Biochemist: The target is a Bacteroidota response regulator containing a CheY-like receiver domain and a GGDEF domain.

Target sequence: MGEKVGMVCVIDDDNVYRFTTEKYIQMLNLPIKVVSFGDGEMALEYLKNNSNQADNLPDVMFLDVNMPVMDGWDFLDEYEDLRNSLIKEIKIYLVSSSTDERDHNRSMKYAYVEDYIVKPITEEYLERLIKR

Starting minibinder: MSEEEFRRRVEELLRRIRKLLPHVTDKDVIREFFAKILSVVDEYEKPVIRRVEEIILEDAERRAQ

Structural biologist: Every structure and outcome here is computed, with no experimental confirmation.

Biochemist: The first round is L20->I, where the binder's leucine rests against target T20, K23 and Y24. Is that a gain or a loss for binding?

Structural biologist: A predicted gain, so this becomes the reference, the design that further edits build on. Isoleucine touches the same residues, and its branched shape may simply fit them better.

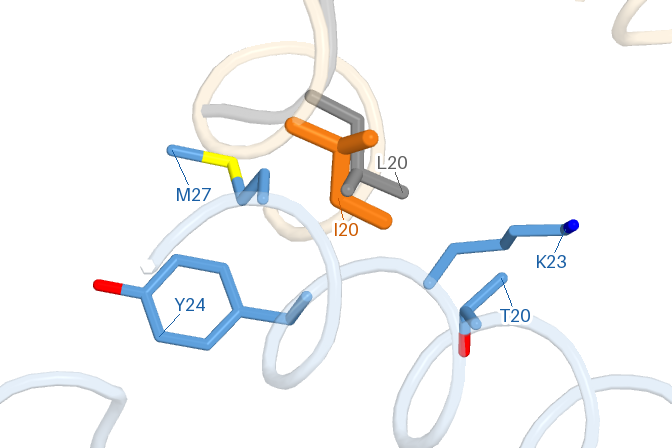
Binder L20->I with target T20, K23, Y24 and M27; the old side chain is gray, the new one orange and target residues blue. Here and below, any dashes link polar atoms that lie close in one sampled model; the discussion ignores those that don't recur across predictions.

Biochemist: Binder R16 lies against target Y17 and hydrogen-bonds to T20 and T21. Does R16->F lose or gain affinity?

Structural biologist: It loses a great deal of predicted affinity. No reliable binding arrangement emerges, perhaps because a rigid ring fits poorly and cannot supply those hydrogen bonds.

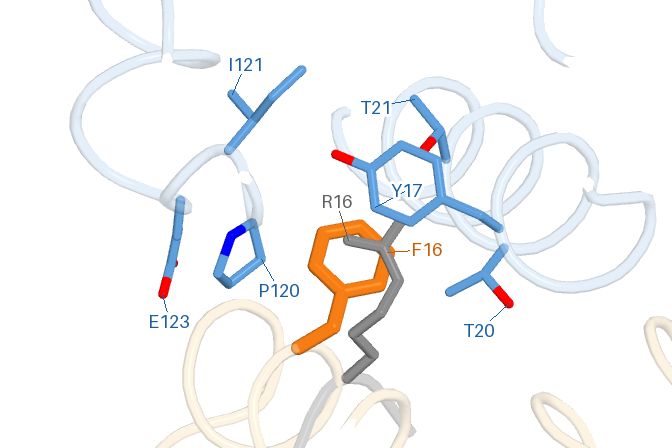
Binder R16->F with target Y17, T20, T21 and E123.

Biochemist: Binder I37, in the second helix, contacts target F19. How is binding affected by I37->W?

Structural biologist: Very negatively, in the prediction. The binder cannot be placed with confidence, which suggests that tryptophan is too bulky here.

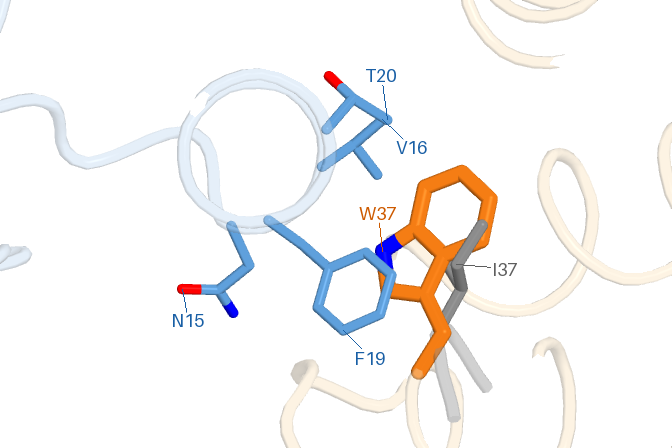
Binder I37->W with target N15, V16, F19 and T20.

Biochemist: Next door, binder K36 also leans on target F19. Would K36->E disrupt binding?

Structural biologist: No, it enhances predicted binding and joins the reference. Glutamate keeps that contact and adds a salt bridge to target K23, although binder I49 eases off target V16. Offering the target's lysine an opposite charge probably explains the gain.

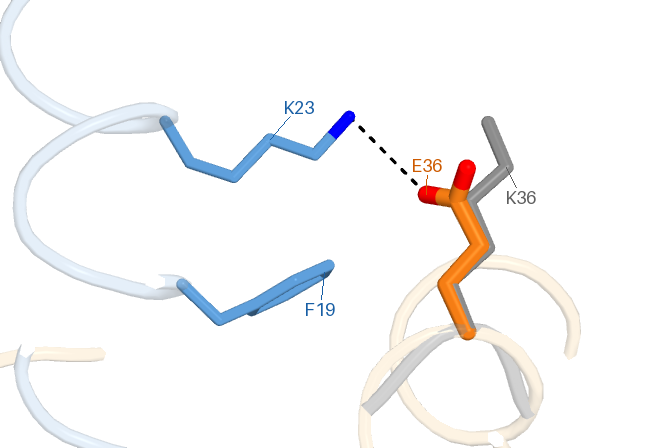
Binder K36->E with target F19 and K23.

Biochemist: Binder E45, in the third helix, sits near another negative charge, target D14. Would swapping the reference for E45->I improve our design?

Structural biologist: No, it is a large predicted setback, leaving no trustworthy model of the complex. Removing a repulsion sounds helpful, and the contacts don't explain the result.

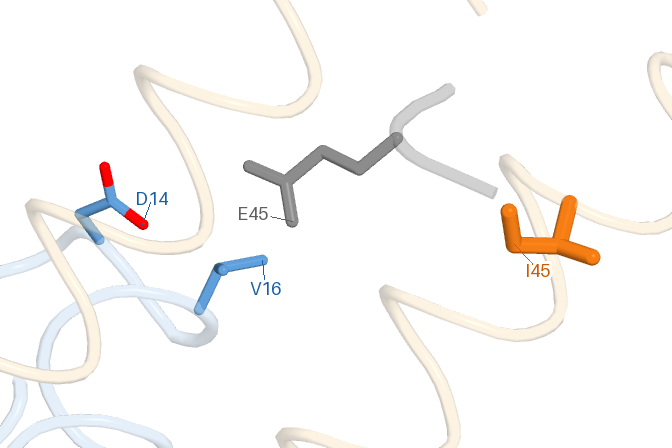
Binder E45->I laid onto the earlier design's pose, with target D14 and V16.

Biochemist: In the first helix, binder L13 meets target V16. Is L13->V a gain or a loss, in your view?

Structural biologist: A computed gain, and it is carried forward. Valine still meets target V16, while binder V41 loses its contact there. Binder R9 gains a salt bridge to target D14, binder E12 approaches that same acid, and binder R16 settles against target T20. The smaller side chain may let the helix seat more closely.

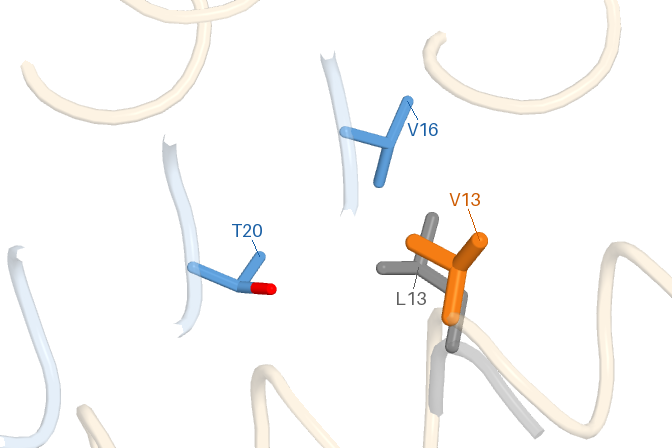
Binder L13->V with target V16 and T20.

Biochemist: With that valine against target V16, does V13->W lose or gain affinity relative to the reference?

Structural biologist: Predicted affinity drops sharply, and the binder's placement becomes uncertain. Since valine beats both leucine and tryptophan, space here is probably tight.

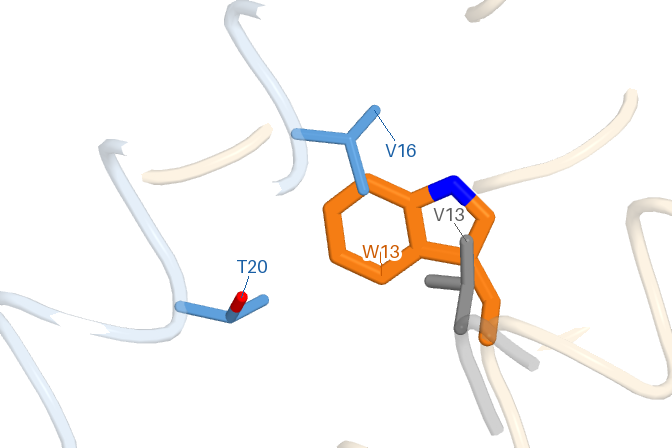
Binder V13->W with target V16 and T20.

Biochemist: Binder I20 nestles among target T20, K23 and Y24. How does I20->Q affect binding?

Structural biologist: Very negatively, as modelled. Of those partners, glutamine keeps only T20, adding a hydrogen bond to it. Binder R16 loses its hydrogen bonds to target T20 and T21, and binder R15 its salt bridge to target E123. A polar group seems to unsettle this patch.

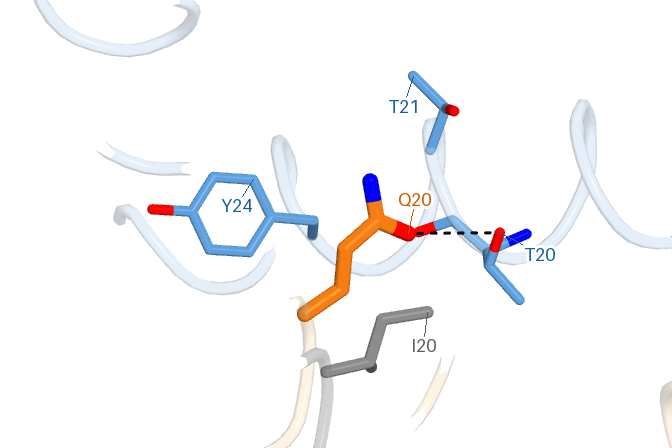
Binder I20->Q with target T20, T21 and Y24, the old binder laid onto the new pose.

Biochemist: Would I20->A, at that same patch, disrupt binding?

Structural biologist: Yes, predicted binding weakens, though less than with glutamine. Alanine only grazes target T20, K23, Y24 and M27. Binder P22 picks up a contact with M27, apparently too little to replace the lost packing.

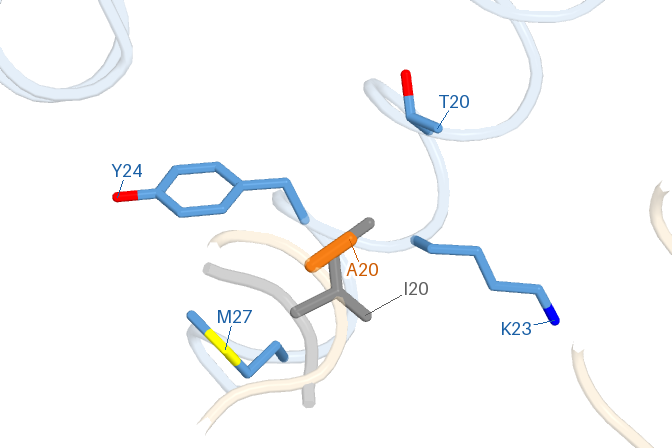
Binder I20->A with target T20, K23, Y24 and M27.

Biochemist: Binder E36 touches target F19 and pairs with target K23. Would E36->L improve on the reference?

Structural biologist: No, the prediction is a setback. Leucine keeps the F19 contact but cannot form the salt bridge, and binder K19 also loses one to target E124. Hydrophobic contact alone seems a poor substitute.

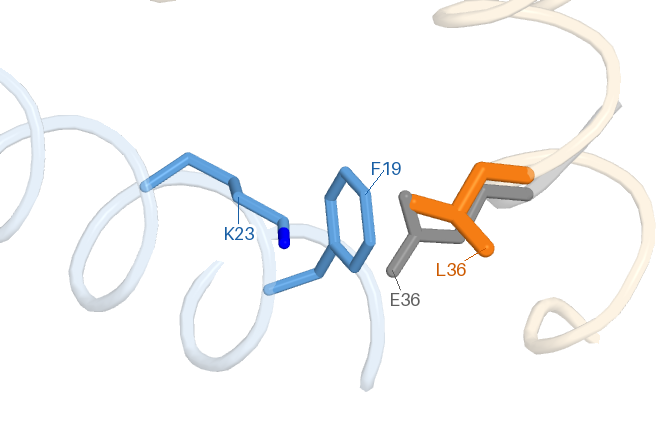
Binder E36->L with target F19 and K23.

Biochemist: Binder I49, in the third helix, only brushes target V16. Is I49->P a gain or a loss?

Structural biologist: A large predicted loss, with no dependable pose. Proline lacks the backbone hydrogen that helical hydrogen bonding needs, so it probably damages the binder's own fold.

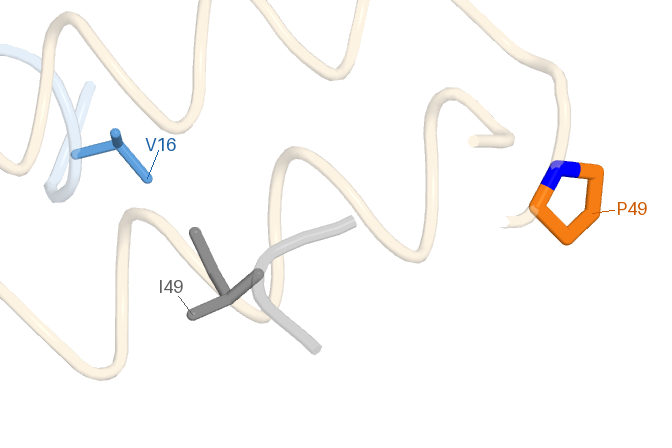
Binder I49->P laid onto the earlier design's pose, with target V16.

Biochemist: Binder R16 now contacts target Y17 and T20, hydrogen-bonds to T20 and T21, and forms a salt bridge with E123. Does R16->A lose or gain affinity?

Structural biologist: It is expected to lose affinity. Alanine retains only the T20 contact. Binder R15 and K19 lose their salt bridges to target E123 and E124, while binder E12 leaves target D14. Arginine's polar network likely matters, though a small replacement is tolerated better than phenylalanine.

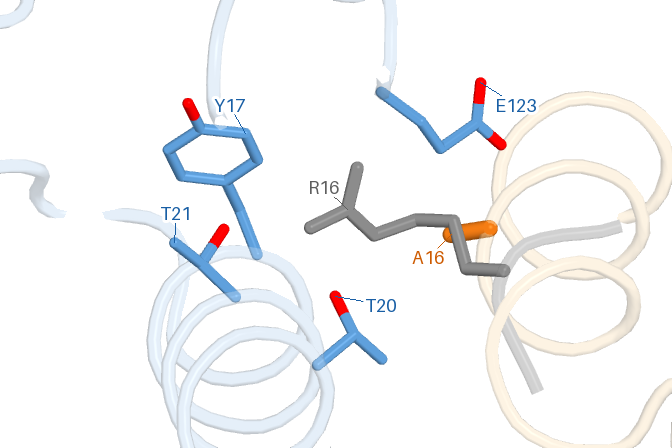
Binder R16->A with target Y17, T20, T21 and E123.

Biochemist: Binder I17 makes only glancing contact with target T20. How is binding affected by I17->Q?

Structural biologist: Very negatively, by prediction, and no convincing complex forms. So light a contact doesn't explain that; the isoleucine may instead support the binder's hydrophobic core.

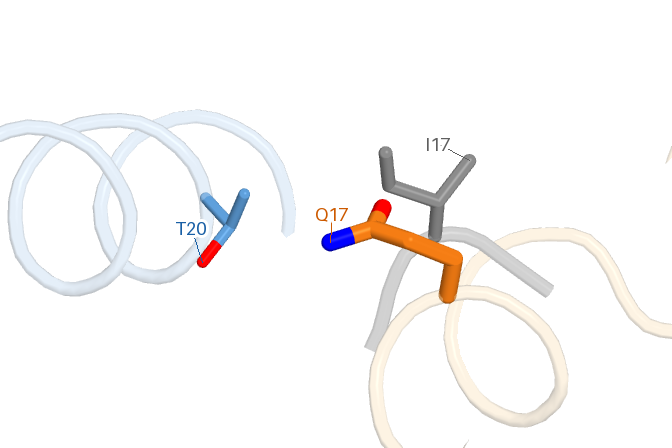
Binder I17->Q with target T20.

Biochemist: This round returns to binder I20, against target T20, K23 and Y24. Would I20->T disrupt binding?

Structural biologist: Yes, modelled binding suffers severely. The new threonine reaches only target T20. Binder K19 loses its contacts with target Y24 and E124, and binder R15 its bridge to target E123. Threonine branches like isoleucine yet fares worse than alanine, which points to polarity as the problem.

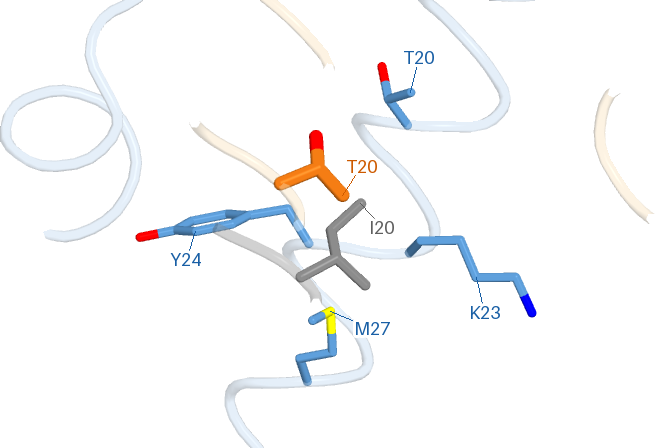
Binder I20->T with target T20, K23, Y24 and M27.

Biochemist: Binder E36 still engages target F19 and K23. Would switching to E36->W be an improvement?

Structural biologist: No, it is a major computed setback. Tryptophan lies against K23 with neither the salt bridge nor the F19 contact. Binder V40 loses its backbone hydrogen bond to target N15, and binder K19 its bridge to target E124. Bulk probably compounds the loss of charge.

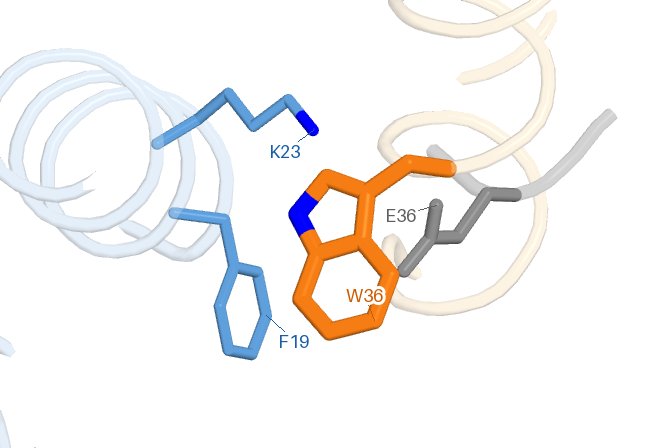
Binder E36->W with target F19 and K23.

Biochemist: Binder K19 lies along target Y24 and E123 and forms a salt bridge with E124. Is K19->Y a gain or a loss?

Structural biologist: A heavy predicted loss. Tyrosine keeps only the E123 contact, suggesting that this acidic stretch prefers a flexible, positive side chain.

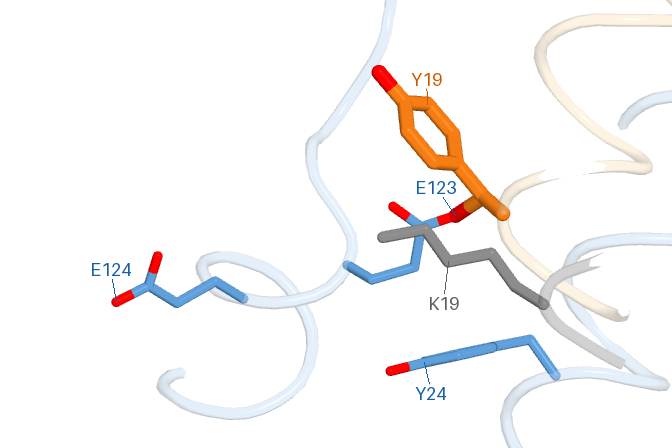
Binder K19->Y with target Y24, E123 and E124.

Biochemist: Which design ranks best overall?

Structural biologist: The one carrying L13->V, L20->I and K36->E, which is predicted to bind far better than the start.

Its sequence: MSEEEFRRRVEEVLRRIRKILPHVTDKDVIREFFAEILSVVDEYEKPVIRRVEEIILEDAERRAQ

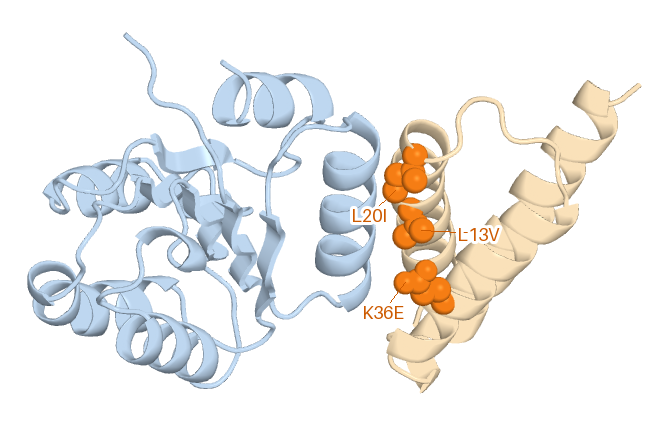
The whole final complex, with the target pale blue, the binder pale orange and side chains that differ from the start as orange spheres.

Biochemist: So what does this target want from a binder?

Structural biologist: The predictions favor snug hydrophobic packing bordered by complementary charges. On the binder's first helix, that means a small valine at 13 against target V16, and isoleucine at 20 against target T20, K23 and Y24. Arginine at 16 supplies hydrogen bonds to target T20 and T21, and joins binder R15 and K19 in facing the target's acidic E123 and E124.

On the second helix, binder F33, I37 and V40 gather around target F19, though only I37 among them is probed by an edit. Glutamate is favored at binder position 36, where it pairs with target K23.

The predictions argue against bulky aromatics at binder positions 13, 16, 19, 36 and 37, polar or tiny side chains at 20, and giving up the charges at 16, 19 or 36. They also favor keeping binder I17, E45 and I49, since a residue with little contact, or a seemingly unfavorable one, is not necessarily free to change.